# Mutating a minibinder against an archaeal PaREP1/PaREP8 protein

The target was a *Pyrobaculum* protein of the archaeal PaREP1/PaREP8 family, possibly a single domain.

Target sequence: MDTVLKELKKYWPYFASTDIAKAFHTELEKFETWLREVGTKLLAARARQAAERGNPVARDYPERYVAGLVKRGQTRILVNMFAAYLVHKGLATQYWLIRNKYVAGGESIATWLRLLRQI

Starting binder sequence: QSLFLSGNPAMDRELEAVLDDSERQIDAYYAQGADPLVDLETEDRIDAEAFDRMDAIIARYEQ

Structure prediction before any mutation:
């Protein structure tokens, strides 16, 4: 999972220029530190959740599954993780993020938020 | 615990119902023996539809 986290961090410059990152710019350094500390556990938990929902690639090849997710999702993965981080910290509500168009897909935020609460 | 916290409990209930429905759709998709190597886009589509429904709910309550 460390290799997958390294690949995800390559999208950081693009994430930092998104509307959500600009709106919460004072949180970016804290989020980066937090991601370094728990990012591999969070990515492993994502694969485990997919396996529990019946995904055989996530079951048998969890790192490959998450690497594919990161490669397809790119910057959006960081956006959704940051959104869940902000909600988890009590700095935003899911309603406010959706209303202001900072995120796409409410389930994606909920997915990461539930995983954060478990680790 | 409330996920949305909009200040309008009726709207929060509708938003939470959309989220619950999208989760049921994802679970049903995998329960059918779906091929995750071919169709990871199904989860993205379900999420996009849920977002559109939530956006419409918010617009309705705020008009």
């Amino acid at each position: 999972m460390d290799t997958v986290l390294k690949e995800l961090k390559k999208y950081w410059p693009y994430f930092a220029s998104t509307d959500i990152a600009k709106a919460f710019h004072t949180e970016l350094e804290k989020f980066e530190t937090w991601l370094r500390e728990v990012g591999t556990k969070l990515l492993a938990a994502r694969a485990r959740q997919a396996a529990e929902r019946g995904n055989p690639v996530a079951r048998d090849y969890p790192e490959r599954y998450v690497a594919g997710l990161v490669k397809r999702g790119q910057t959006r993965i960081l956006v959704n993780m940051f959104a869940a981080y902000l909600v988890h910290k009590g700095l935003a509500t899911q309603y406010w993020l959706i209303r202001n168009k900072y995120v796409a897909g409410g389930e994606s935020i909920a997915t990461w938020l539930r995983l954060l609460r478990q680790i | 615990q409330s996920l949305f916290l909009s200040g309008n409990p009726a709207m929060d209930r509708e938003l939470e119902a959309v989220l619950d429905d999208s989760e049921r759709q994802i679970d049903a998709y995998y329960a059918q023996g779906a091929d995750p190597l071919v169709d990871l886009e199904t989860e993205d589509r379900i999420d996009a539809e849920a977002f559109d429904r939530m956006d419409a709910i918010i617009a309705r309550y705020e008009q």

All structures, and all verdicts on whether binding rose, fell or held steady, were computed rather than measured.

## Step 1: aspartate 47 to asparagine, phenylalanine 51 to leucine

These mutations in the binder's second helix were predicted to boost binding and became the running best. Asp47 had hydrogen-bonded to target Ser108 but sat beside the like-charged Glu107. Neutral Asn47 bonded to the target's Gly106 backbone, plausibly easing that repulsion. Leu51 kept phenylalanine's contact with target Ile98, exchanging Ala104 and Gly105 for Val103.

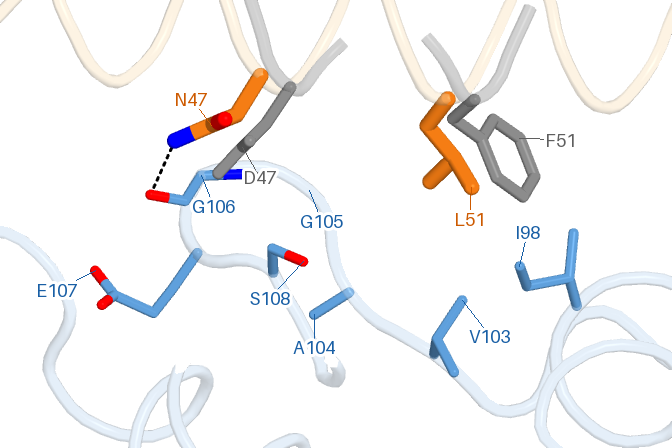
Binder positions 47 (Asp to Asn) and 51 (Phe to Leu) near target Ile98 and Val103 through Ser108, with old side chains gray, new ones orange and target residues blue. Here and below, any dashes link polar atoms that lie close in one sampled model; a bond that most other predictions lack is treated as absent in the text.

## Step 2: phenylalanine 4 to tryptophan, aspartate 44 to threonine

The variant ranked far worse, with no reliable placement on the target. Phe4, in the binder's opening loop, had rested against target Gln94, Tyr95 and Ile98, while Asp44 had formed a salt bridge with target Arg76. The larger ring or the lost charge could have been responsible.

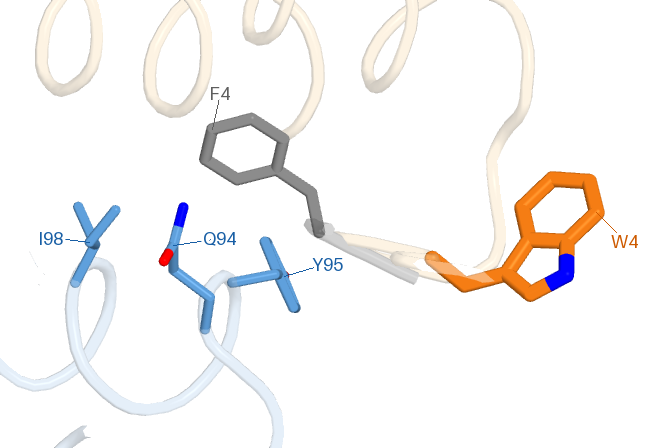
Phenylalanine 4 to tryptophan, overlaid on the earlier pose, with target Gln94, Tyr95 and Ile98.

## Step 3: tyrosine 30 to tryptophan, leucine 37 to phenylalanine, aspartate 44 to tyrosine

Together these were predicted to boost binding and were carried forward. In the first helix, Trp30 lost tyrosine's hydrogen bond to target Tyr65 but added Arg46 and Ala50 to its contacts with Arg53 and Asn55. Phe37, in the loop between the helices, retained target Arg64 and Gly68 and reached Lys71. Tyr44 traded the salt bridge for packing against target Gly73 and Arg76. Aromatic rings can lie favorably along arginine side chains, which may explain the joint gain.

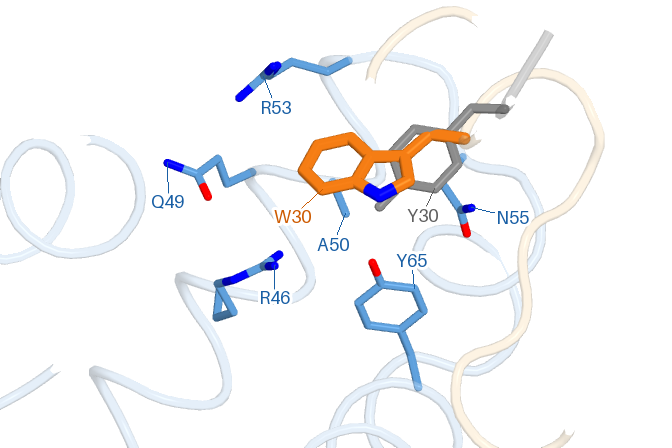
Tyrosine 30 to tryptophan, with target Arg46, Ala50, Arg53, Asn55 and Tyr65.

## Step 4: glutamate 41 to isoleucine, glutamate 43 to methionine

This second-helix pair was predicted to diminish binding sharply. Ile41 leaned on target Arg72, which glutamate had only grazed. Met43 avoided repulsion from target Glu107 but gave up a salt bridge with Arg46, and binder Asp35 lost its own with target Arg64. The lost charge pairs probably outweighed the new packing.

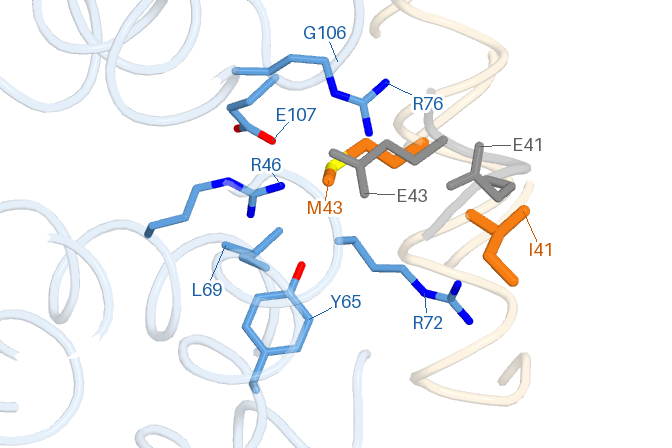
Glutamate 41 to isoleucine and glutamate 43 to methionine, with target Arg46, Arg72, Arg76 and Glu107.

## Step 5: phenylalanine 4 to histidine, glutamate 43 to aspartate

The design ranked far worse, and its bound position was uncertain. Histidine offered a more polar ring to target Tyr95 and Ile98. Aspartate preserved the charge at 43 but may have been too short to reach target Arg46.

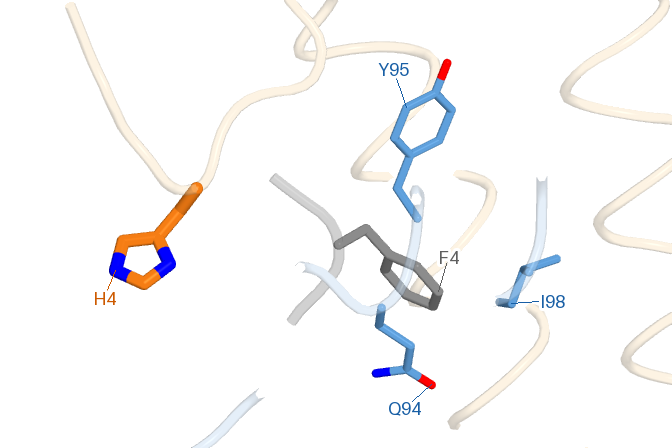
Phenylalanine 4 to histidine, overlaid on the earlier pose, with target Gln94, Tyr95 and Ile98.

## Step 6: phenylalanine 4 to proline, valine 38 to tyrosine

Predicted binding diminished greatly, and no dependable complex emerged. Proline lacks both an aromatic ring and a backbone NH, so it may have disrupted Phe4's packing and its backbone hydrogen bond with target Tyr95. Tyr38 added bulk where the connecting loop's backbone had bonded to target Arg72.

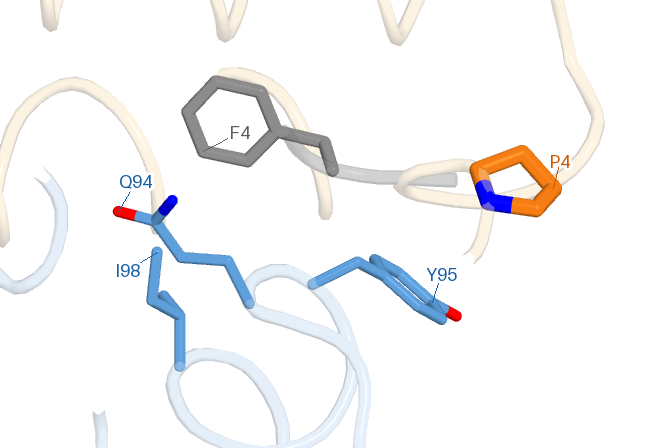
Phenylalanine 4 to proline, overlaid on the earlier pose, with target Gln94, Tyr95 and Ile98.

## Step 7: glutamate 43 to threonine, isoleucine 58 to leucine

This combination ranked far worse and could not be placed with confidence. Threonine could not replace the salt bridge with target Arg46. Ile58, late in the second helix, had lain against target Tyr95 and Ile98, where leucine's different branching may also have mattered.

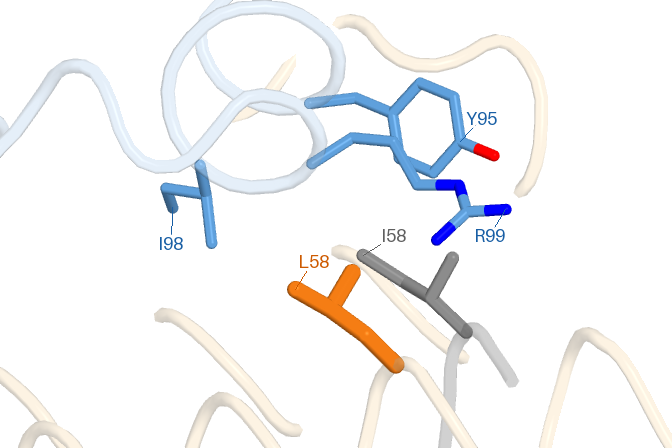
Isoleucine 58 to leucine, with target Tyr95, Ile98 and Arg99.

## Step 8: proline 36 to tryptophan, phenylalanine 37 to aspartate, glutamate 43 to glutamine, leucine 51 to glycine

The set was predicted to diminish binding severely, leaving no credible pose. Pro36 and Phe37 had covered the target helix from Arg64 to Lys71. Replacing them, neutralizing the partner of target Arg46 and removing the side chain facing target Ile98 and Val103 disturbed too much to single out a cause.

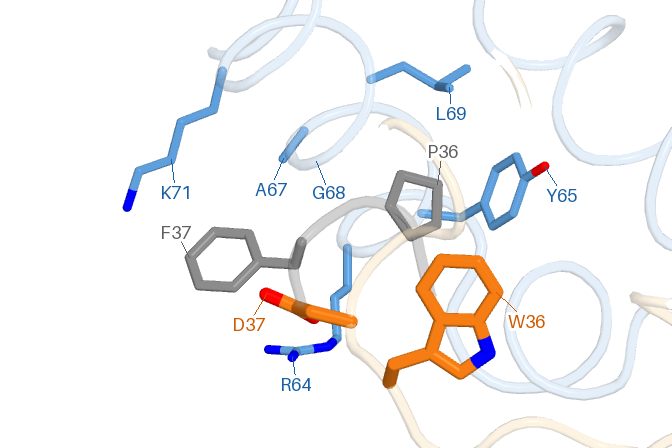
Proline 36 to tryptophan and phenylalanine 37 to aspartate, overlaid on the earlier pose, with target Arg64, Tyr65, Gly68, Leu69 and Lys71.

## Step 9: phenylalanine 4 to lysine, methionine 11 to phenylalanine, alanine 31 to glycine

The result ranked far worse, without a trustworthy bound arrangement. Lysine brought charge to the greasy patch at target Tyr95 and Ile98, and a rigid ring replaced flexible Met11 beside that tyrosine. Ala31 had only brushed target Gly54 and Pro56, though glycine may have loosened the first helix.

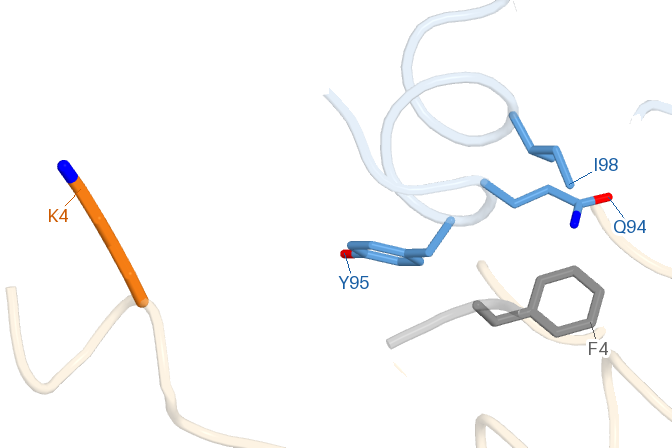
Phenylalanine 4 to lysine, overlaid on the earlier pose, with target Gln94, Tyr95 and Ile98.

## Step 10: leucine 3 to glutamine, alanine 48 to serine, leucine 51 to lysine, aspartate 55 to serine

This variant ranked better and became the running best. Gln3 hydrogen-bonded to target Gln94, and Ser48 to the target's Gly106 backbone, where their predecessors had made little contact. Lys51 left target Ile98 and stretched along Val103, Ala104 and Gly105. Ser55 surrendered a salt bridge with target Lys101. Polar groups suit an exposed loop backbone, and the new bonds may have compensated.

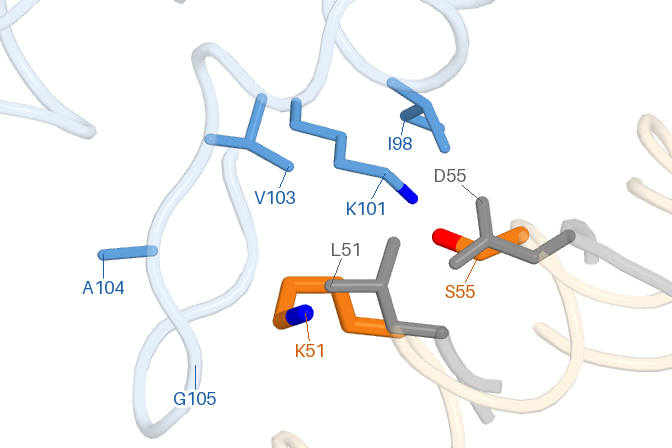
Leucine 51 to lysine and aspartate 55 to serine, with target Ile98, Lys101 and Val103 through Gly105.

## Step 11: glutamate 23 to glycine, lysine 51 to arginine

These mutations were predicted to diminish binding. Gly23, in the first helix, kept a backbone hydrogen bond to target Arg53 but lost the salt bridge with Arg114. Arg51 bonded to the target's Val103 backbone while leaving Ala104 and Gly105. Either loss could explain the decline.

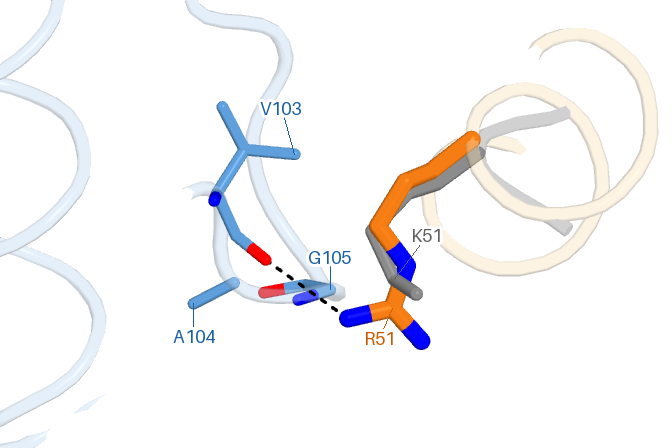
Lysine 51 to arginine, with target Val103, Ala104 and Gly105.

## Step 12: serine 6 to valine, glutamate 23 to tyrosine

The pair ranked far worse. Val6 touched target Tyr95 as serine had, and Tyr23 replaced the salt bridge with hydrogen bonds to target Thr111 and Arg114. Binder Phe4 lost its backbone bond with target Tyr95 and its packing on Ile98, suggesting that the opening loop had loosened.

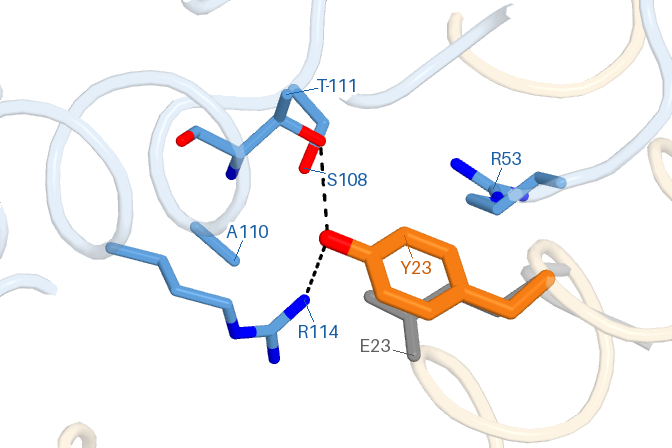
Glutamate 23 to tyrosine, with target Arg53, Thr111 and Arg114.

## Step 13: glutamine 3 to asparagine, glutamate 23 to proline, phenylalanine 37 to tyrosine

These were predicted to diminish binding substantially. Asn3 hydrogen-bonded to target Gln94 and Arg117, and Tyr37 added contact with target Val57. However, Pro23 removed the salt bridge with target Arg114 and probably strained the first helix. Binder Phe4 again lost its hold on target Tyr95 and Ile98.

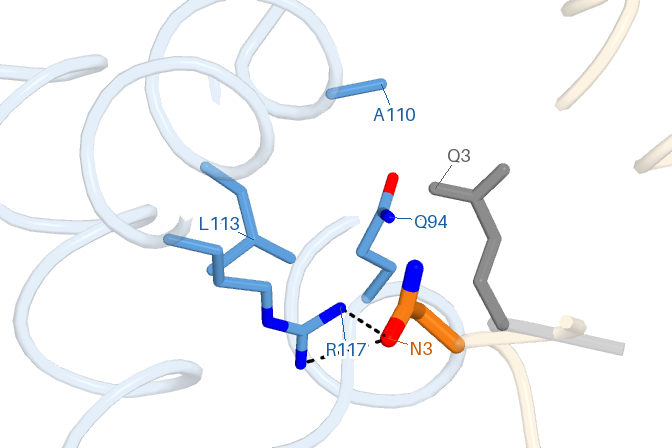
Glutamine 3 to asparagine, with target Gln94, Ala110, Leu113 and Arg117.

## Step 14: alanine 34 to glycine, leucine 40 to proline

These connecting-loop mutations were predicted to boost binding and gave a new running best. Gly34 made a backbone hydrogen bond to target Asn55, where alanine had had no stable contact. Pro40 settled against target Arg72 in place of leucine's partners Tyr65, Gly68 and Leu69. Binder Trp30 bonded to target Tyr65, and Asp35 regained the salt bridge with target Arg64 that had lapsed in step 10. A flexible glycine and a rigid proline may have shaped a better-fitting loop.

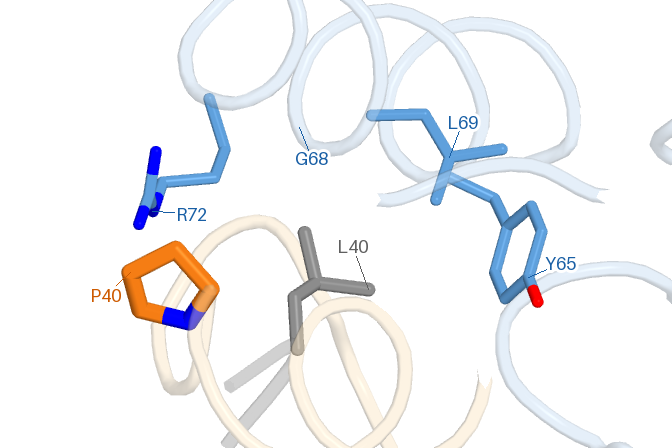
Leucine 40 to proline, with target Tyr65, Gly68, Leu69 and Arg72.

## Step 15: aspartate 35 to glutamate, valine 38 to leucine

The variant ranked far worse. Asp35 had touched target Val57 and paired with Arg64, which Val38 had skimmed. Neither longer replacement held a lasting contact, and the hydrogen bonds from binder Trp30 and Gly34 disappeared. The loop seemed to depend on a close fit as well as charge.

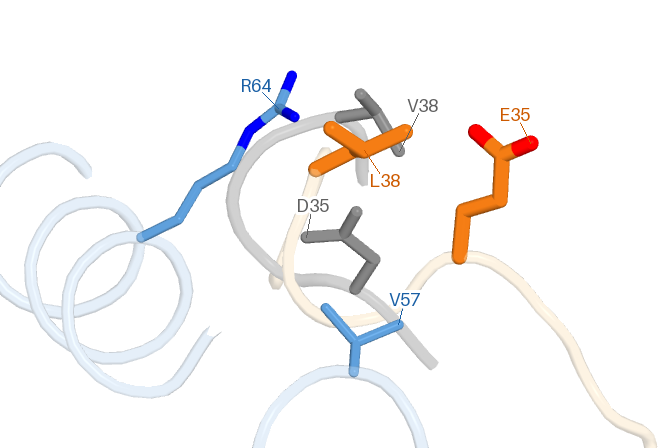
Aspartate 35 to glutamate and valine 38 to leucine, with target Val57 and Arg64.

## Step 16: tryptophan 30 to tyrosine, tyrosine 44 to aspartate

Restoring these starting residues was predicted to diminish binding markedly. Tyr30 kept the hydrogen bond to target Tyr65 but lost Ala50 and Arg53. Asp44 formed salt bridges with target Arg72 and Arg76, yet no longer packed against Arg76 or Gly105. Broad aromatic contact apparently mattered more, though the two positions were not separated.

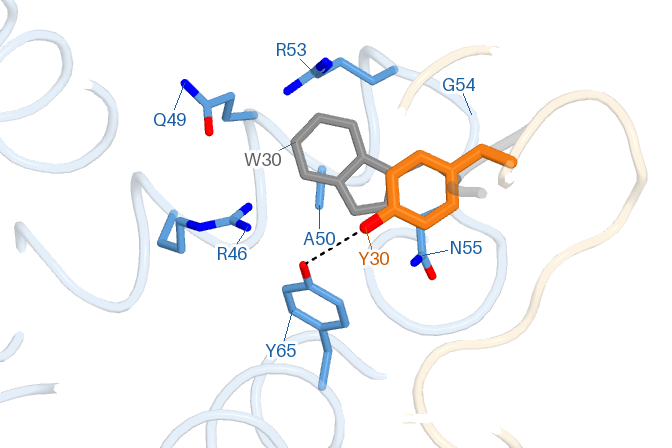
Tryptophan 30 to tyrosine, with target Ala50, Arg53, Asn55 and Tyr65.

## The final design

The best design came from step 14 and also carried the mutations of steps 1, 3 and 10. It ranked far better than the start, with a confidently modelled interface.

Final binder sequence: QSQFLSGNPAMDRELEAVLDDSERQIDAYWAQGGDPFVDPETEYRINSEAKDRMSAIIARYEQ

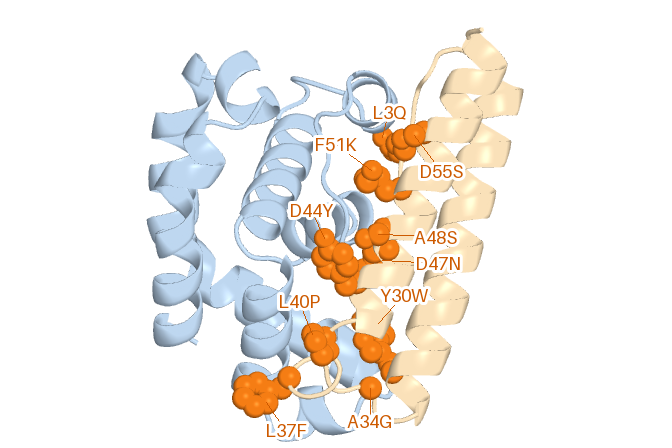
The final complex, with the target pale blue, the binder pale orange and side chains that differ from the start as orange spheres.

## What the target favored

Because mutations always came in groups, preferences at single positions remained inferences. The predictions favored large aromatics against the target's arginines: binder Trp30 at Arg53, Phe37 at Arg64, and Tyr44 at Arg72 and Arg76. They also favored keeping binder Glu23, Asp35 and Glu43, paired with target Arg114, Arg64 and Arg46.

The target's Tyr95 and Ile98 patch was covered by hydrophobic binder residues Phe4, Met11, Met54 and Ile58. The target loop from Val103 to Glu107 suited neutral polar Asn47 and Ser48, with Lys51 alongside. The binder's connecting loop fared best with Gly34, Pro36 and Pro40.

The predictions argued against replacing Phe4, Glu23 or Glu43, lengthening residues 35 and 38 together, or putting glycine or proline within the helices. New contacts tended not to pay off when established ones were lost with them.